Researcher: This site on the transcription antitermination protein NusB, from Planctomycetaceae, mixes oily and aromatic side chains with amides and charges of both signs. A binder has to cover the former without leaving the latter short of partners.

The target is: MPRRSDARRQALQMLYLVDQNPDADTHWIRTSLQEELKTEQLVDLAWSLFTGVREYCSQIDQQIVDVAANWRIERMAPTDRNVIRLGVFEIQYFGTPAAVVLNECIELAREYGTENSPSFVNGVLDKLTASESSSLTTKDESGTV

The starting 68-residue minibinder is: PFLKDILQMVVNFFKNFERSLERALRRGESVREVFEDFPDHFEQFLKIFRALLRQFFRQVLRRFRRRR

In silico complex, binder last:
Amino acid sequence: MPRRSDARRQALQMLYLVDQNPDADTHWIRTSLQEELKTEQLVDLAWSLFTGVREYCSQIDQQIVDVAANWRIERMAPTDRNVIRLGVFEIQYFGTPAAVVLNECIELAREYGTENSPSFVNGVLDKLTASESSSLTTKDESGTV
Amino acid sequence: PFLKDILQMVVNFFKNFERSLERALRRGESVREVFEDFPDHFEQFLKIFRALLRQFFRQVLRRFRRRR
Repeated sequence: MPRRSDARRQALQMLYLVDQNPDADTHWIRTSLQEELKTEQLVDLAWSLFTGVREYCSQIDQQIVDVAANWRIERMAPTDRNVIRLGVFEIQYFGTPAAVVLNECIELAREYGTENSPSFVNGVLDKLTASESSSLTTKDESGTV
Repeated sequence: PFLKDILQMVVNFFKNFERSLERALRRGESVREVFEDFPDHFEQFLKIFRALLRQFFRQVLRRFRRRR
């Protein structure tokens, strides 16, 4: 939905900013989100995504490294790694359906990345969801019809 | 504070590029990868930078349009 995509877009922009400015004052960020997003619900979503990625950054980066063989996270373009971080957080910690997250992250990569960013982001997140699917397939056989 | 952090991104983008060059030279590695990565990283930086600047100016204009 376009409205939730706006919240994700805002979260990405702020994640990129603090990634480049570790000393940035985050007090203004929530106020800025409130001025850009139409509802408090969307502001809360964007804020939860922003703070959540930052809070779980080491665990998220570890998962990225685990599935992105031969890729070093410091060599990733900052936009691409933050799109991937957002995607991992939303799938693993926020509970958004993986198909939705994959589509939204590809669109963010198309909007903010380069020509190769959508395919790169898709490749990394697809490997992550394939790993999850392997685990879920085992659980699905034991727990679902 | 918003504008200050946006402008600091510019400084830090180039500082990070310089740091990447310095690291490659220190390791005796080719700087080719650093220069090959730069155009893509700069393009992405510009997209975010433009988006944040547009957002800042929109918020400034909104404050000027608070007449009622």

Modeller: All structures and binding effects here are computed predictions, and none is a measurement. Each design changes the running best, initially that two-helix binder.

Researcher: What does D5→Q do in the binder's first helix?

Modeller: It gives a predicted gain and becomes the running best. Glutamine still lies against the target's L17, A24 and W28, but trades a hydrogen bond to W28 for another to N21. A neutral amide may suit these partly oily surroundings. The binder's P1 also reaches W28.

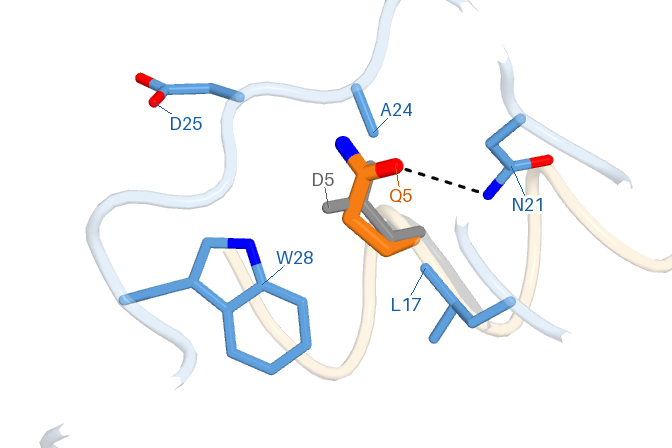
D5→Q beside target L17, N21 and W28, with the old side chain gray, the new one orange and target residues blue. These views use one predicted model apiece and draw its polar contacts as dashes; the description keeps to bonds found in a majority of the models.

Researcher: And Q8→D, E33→Y, F45→Q and L52→I together?

Modeller: Predicted binding is sharply reduced. Y33 cannot keep the salt bridge to target R75, D8 scarcely reaches target N21, and I52 leaves target L17. Q45 adds a hydrogen bond to target Y16, apparently too little to compensate.

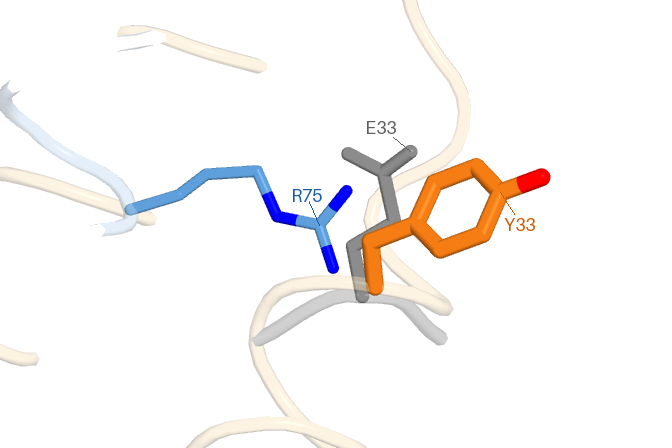
E33→Y beside target R75.

Researcher: What about M9→N alone?

Modeller: This is expected to be a weaker binder. Methionine lies across the target's Y16, L17 and Q20, with a backbone hydrogen bond to N21. Asparagine keeps only the first two contacts and, being short and polar, probably covers them less well.

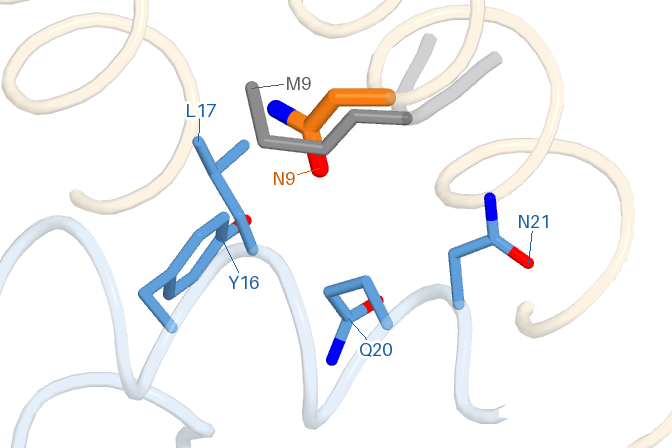
M9→N near target Y16, L17, Q20 and N21.

Researcher: How do F2→Y, A51→G, R58→L and R63→Q fare?

Modeller: They bring a predicted loss. Y2 keeps target W28 but loses M14, and removing the arginines removes salt bridges to target E36 and E35. Glycine may also loosen the second helix, though the effects cannot be separated.

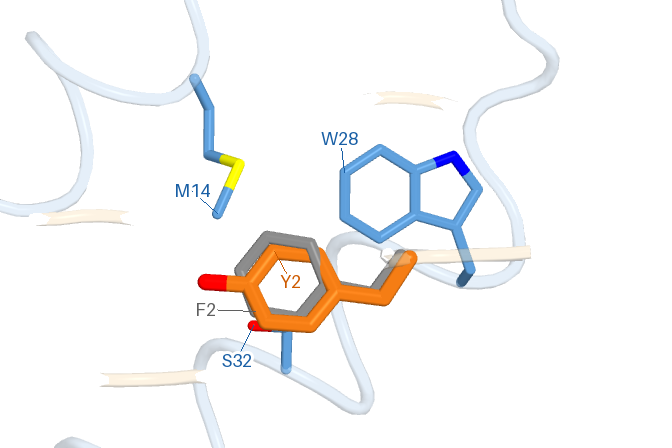
F2→Y near target M14 and W28.

Researcher: Take N12→Q, L52→V, R58→F and R62→H.

Modeller: The predicted loss is large. Q12 keeps a hydrogen bond to the target's Q20 backbone, but the smaller V52 falls short of target L17. Neither F58 nor H62 replaces the arginines' salt bridges to the target's E35 and E36.

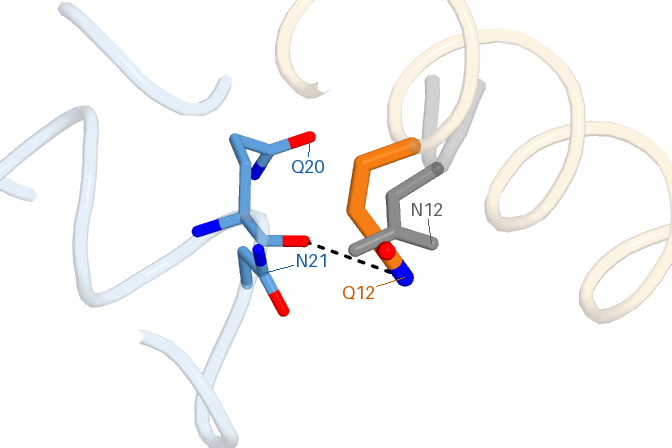
N12→Q beside target Q20 and N21.

Researcher: What happens with P1→Y, at the binder's tip?

Modeller: Predicted binding is greatly reduced. Proline rests against target W28, whereas tyrosine finds no lasting partner. Proline's compact ring may fit better, but that one contact hardly explains so large a drop.

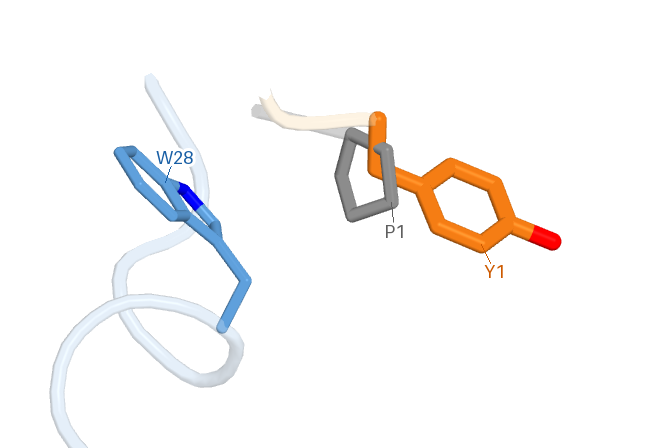
P1→Y near target W28.

Researcher: And E33→W, D40→V, Q55→R and R58→N?

Modeller: A weaker binder is expected. R55 preserves hydrogen bonds to target Q10 and S32, and V40 still touches target T114. However, W33 and N58 give up salt bridges to target R75 and E36, which may contribute.

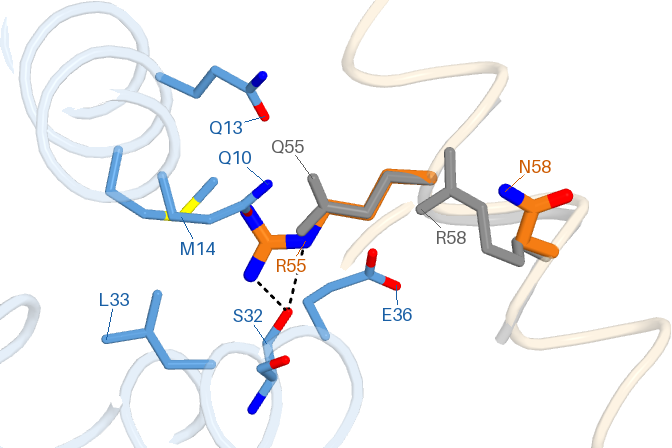
Q55→R and R58→N near target Q10, S32 and E36.

Researcher: What follows from N12→Y, H41→V, I48→Y and Q59→N?

Modeller: A large predicted loss. The tyrosines add hydrogen bonds to target D23 and T79. But V41 abandons histidine's bonds to the target's R75 and A77 backbone, and the shorter N59 bonds to target E35 instead of S32 and E36.

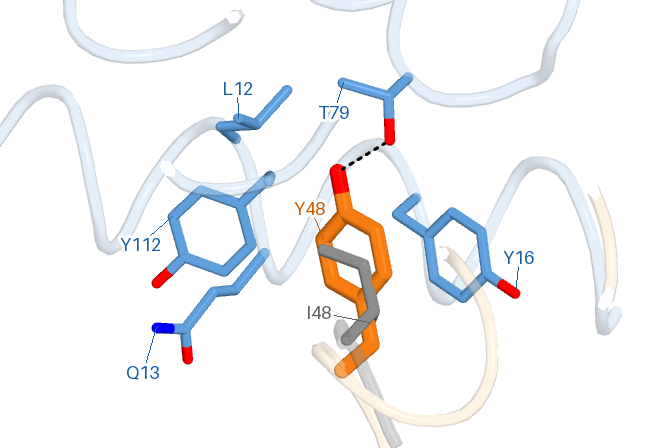
I48→Y among target Q13, Y16, T79 and Y112.

Researcher: How about M9→P?

Modeller: This should be a much weaker binder, by the predictions. Proline only grazes target L17, losing methionine's other contacts. It also lacks the backbone NH that a helix uses, so it may distort the first helix.

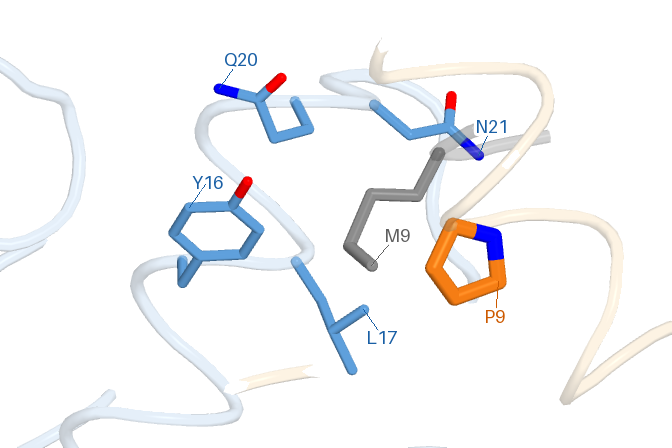
M9→P near target Y16, L17 and Q20.

Researcher: Consider D37→R, H41→N, I48→L and Q59→G.

Modeller: Predicted binding is reduced. R37 puts a positive charge beside target R75, where aspartate makes a salt bridge. N41 and G59 lose their predecessors' hydrogen bonds, while L48 keeps the same partners as isoleucine.

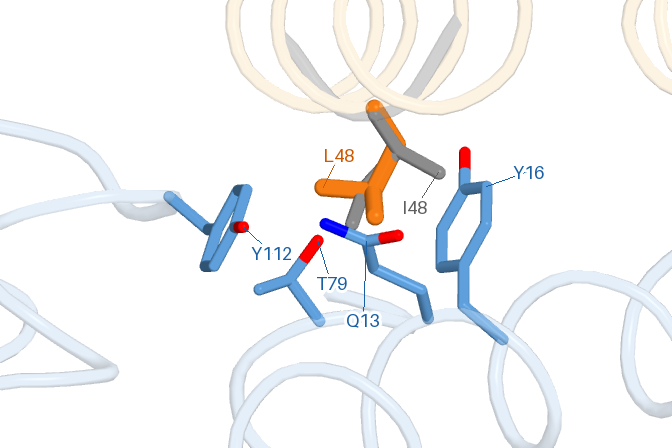
I48→L among target Q13, Y16 and Y112.

Researcher: And Q5→M, I48→P, Q55→W and R66→G?

Modeller: The predicted loss is severe, and the binder has no reliable placement, so new contacts cannot be read. Plausibly, proline disrupts the second helix where it meets target Y16 and Y112, while the other substitutions remove polar links.

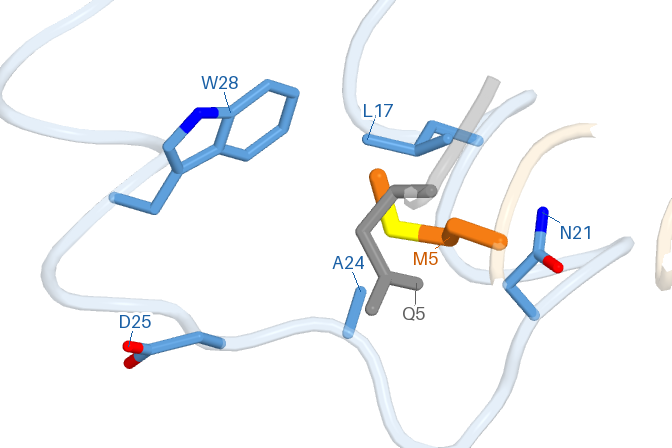
Q5→M with target L17, N21 and W28.

Researcher: What if M9→N comes with H41→V, E43→N and K47→V?

Modeller: Predicted binding is heavily reduced. V41 and N43 lose touch with the target, and V47 keeps target Y112 but not lysine's hydrogen bond to the G113 backbone. The binder's E33 and D37 also lose their salt bridges to target R75, suggesting a wider shift.

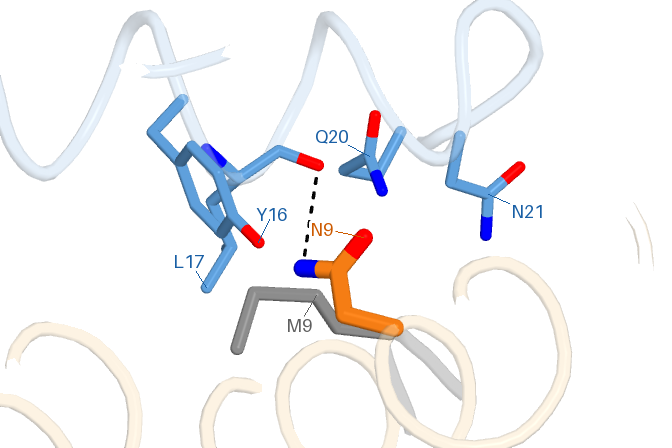
M9→N near target Y16, L17 and Q20.

Researcher: How do F2→M, N16→K, D40→V and R58→M do?

Modeller: Predicted binding is improved, and this becomes the running best. M2 keeps target W28, K16 still bonds to target Q20, and V40 offers target T114 an uncharged surface. The binder's Q55 gains a bond to target Q13, but so it does in several designs predicted to be weaker. The contacts don't clearly explain the gain, which comes despite losing R58's salt bridge.

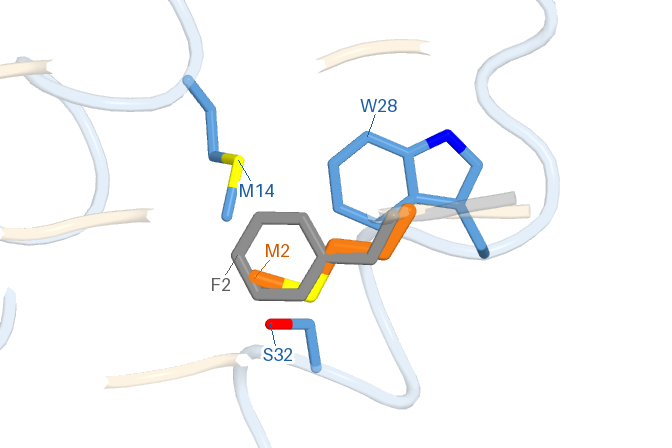
F2→M near target M14 and W28.

Researcher: What about N12→D, F45→A, K47→R and L52→I?

Modeller: A far weaker binder is expected, with no dependable model of the complex. Alanine removes the ring that meets target Y16, and the other substitutions alter the partners of target Q20, Y112 and L17. Any could contribute.

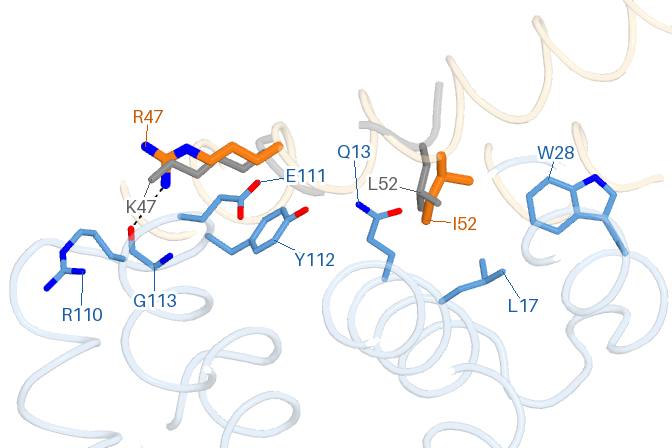
K47→R and L52→I with target L17, Y112 and G113.

Researcher: And Q5→D, I48→M, R54→E and R68→Q?

Modeller: They give a predicted gain and form the new running best. Flexible M48 reaches target L12 while retaining Q13, Y16 and Y112, perhaps filling that space better. D5 hydrogen-bonds to target W28 and the D25 backbone. Positions 54 and 68 make no sustained contact, though they lower the binder's positive charge. No single substitution can be credited, and on its own glutamine at 5 is favored over aspartate in the starting design.

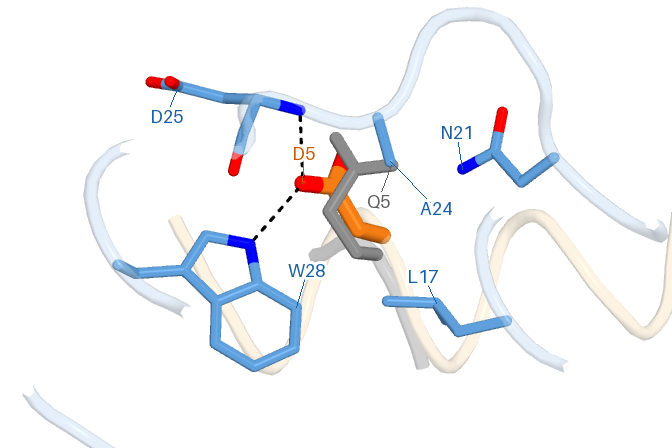
Q5→D near target N21, D25 and W28.

Researcher: Take K16→R, D37→N, Q44→I and F45→L.

Modeller: Predicted binding is drastically reduced, and the binder's position is uncertain. Isoleucine cannot reproduce Q44's side-chain hydrogen bonds to target T79, D80 and S117, a likely cost. N37 also removes a charge that pairs with target R75.

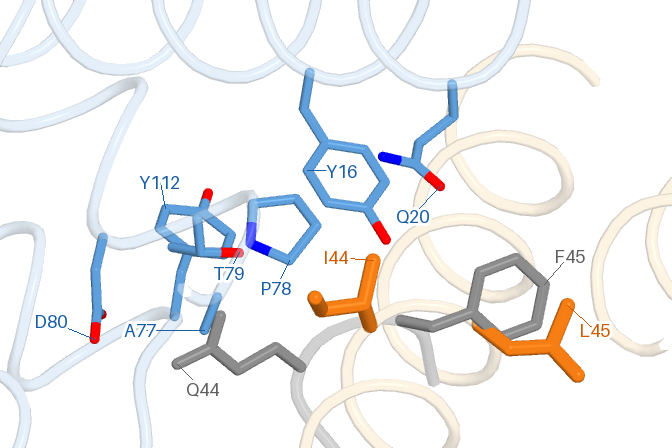
Q44→I and F45→L, laid onto the earlier design's pose, near target Y16, T79 and D80.

Researcher: What do E43→N, F45→L, M48→I and Q59→S give?

Modeller: A predicted loss. L45 lies against target Y16, but I48 trades target L12 for T79, N43 leaves target T114, and S59 bonds only to target E35. The binder's Q44 also loses its bond to target D80.

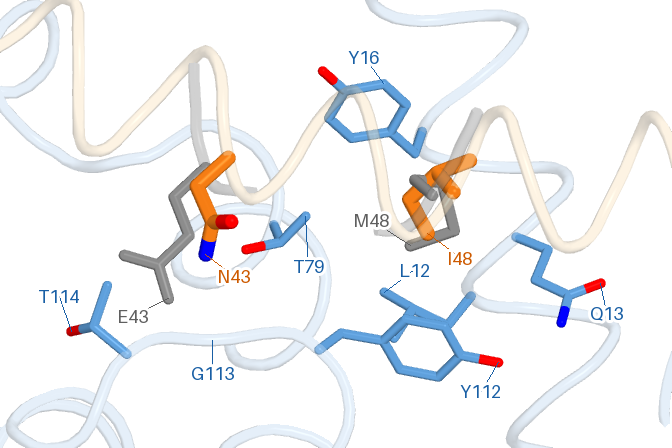
M48→I and E43→N near target L12, Y16 and T114.

Researcher: And Q59→H alone?

Modeller: It is expected to be a weaker binder. Histidine bonds to target E35 but loses glutamine's links to S32 and E36, as asparagine, glycine and serine also do. Glutamine's reach, with an amide that both donates and accepts hydrogen bonds, seems to suit this spot.

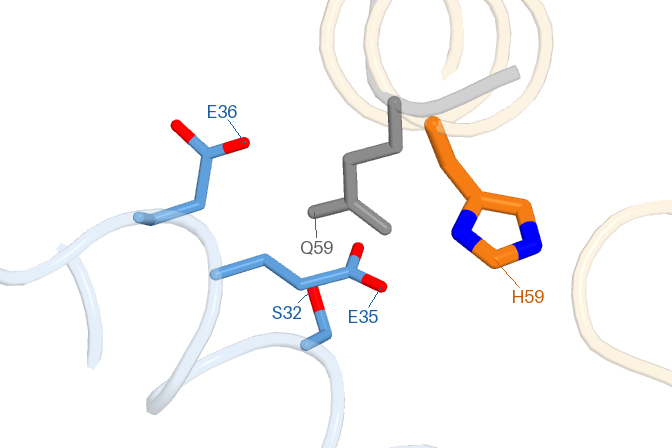
Q59→H beside target S32, E35 and E36.

Researcher: Which design is best overall?

Modeller: The one carrying F2→M, N16→K, D40→V, I48→M, R54→E, R58→M and R68→Q, with aspartate restored at 5. Its interface is confidently modelled, and predicted binding is greatly improved over the start.

Its sequence is: PMLKDILQMVVNFFKKFERSLERALRRGESVREVFEDFPVHFEQFLKMFRALLEQFFMQVLRRFRRRQ

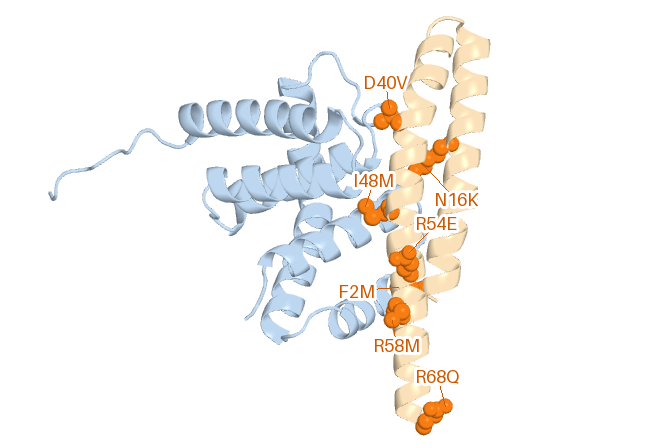
The final complex, target pale blue and binder pale orange, with side chains that differ from the start as orange spheres.

Researcher: What does this target want from a binder?

Modeller: The predictions favor nonpolar side chains over the target's oily and aromatic surface: binder M9 on Y16 and L17, M48 between L12, Y16 and Y112, and L52 on L17. Near target W28, they favor proline at 1, and accept methionine at 2 and glutamine or aspartate at 5.

Around these, they favor polar partners with the right reach: binder Q44 for T79, D80 and S117, H41 for the R75 backbone, and Q59 for S32 and E36. Charges are best matched, with binder E33 and D37 facing R75, and R62 and R66 facing the E35 and E36 patch, while R58 is dispensable.

Single substitutions argue most directly against tyrosine at 1, asparagine or proline at 9, and histidine at 59. Grouped ones suggest, less firmly, avoiding proline within the second helix, a positive charge at 37, β-branched residues at 52, and loss of the hydrogen bonds at 41 and 44.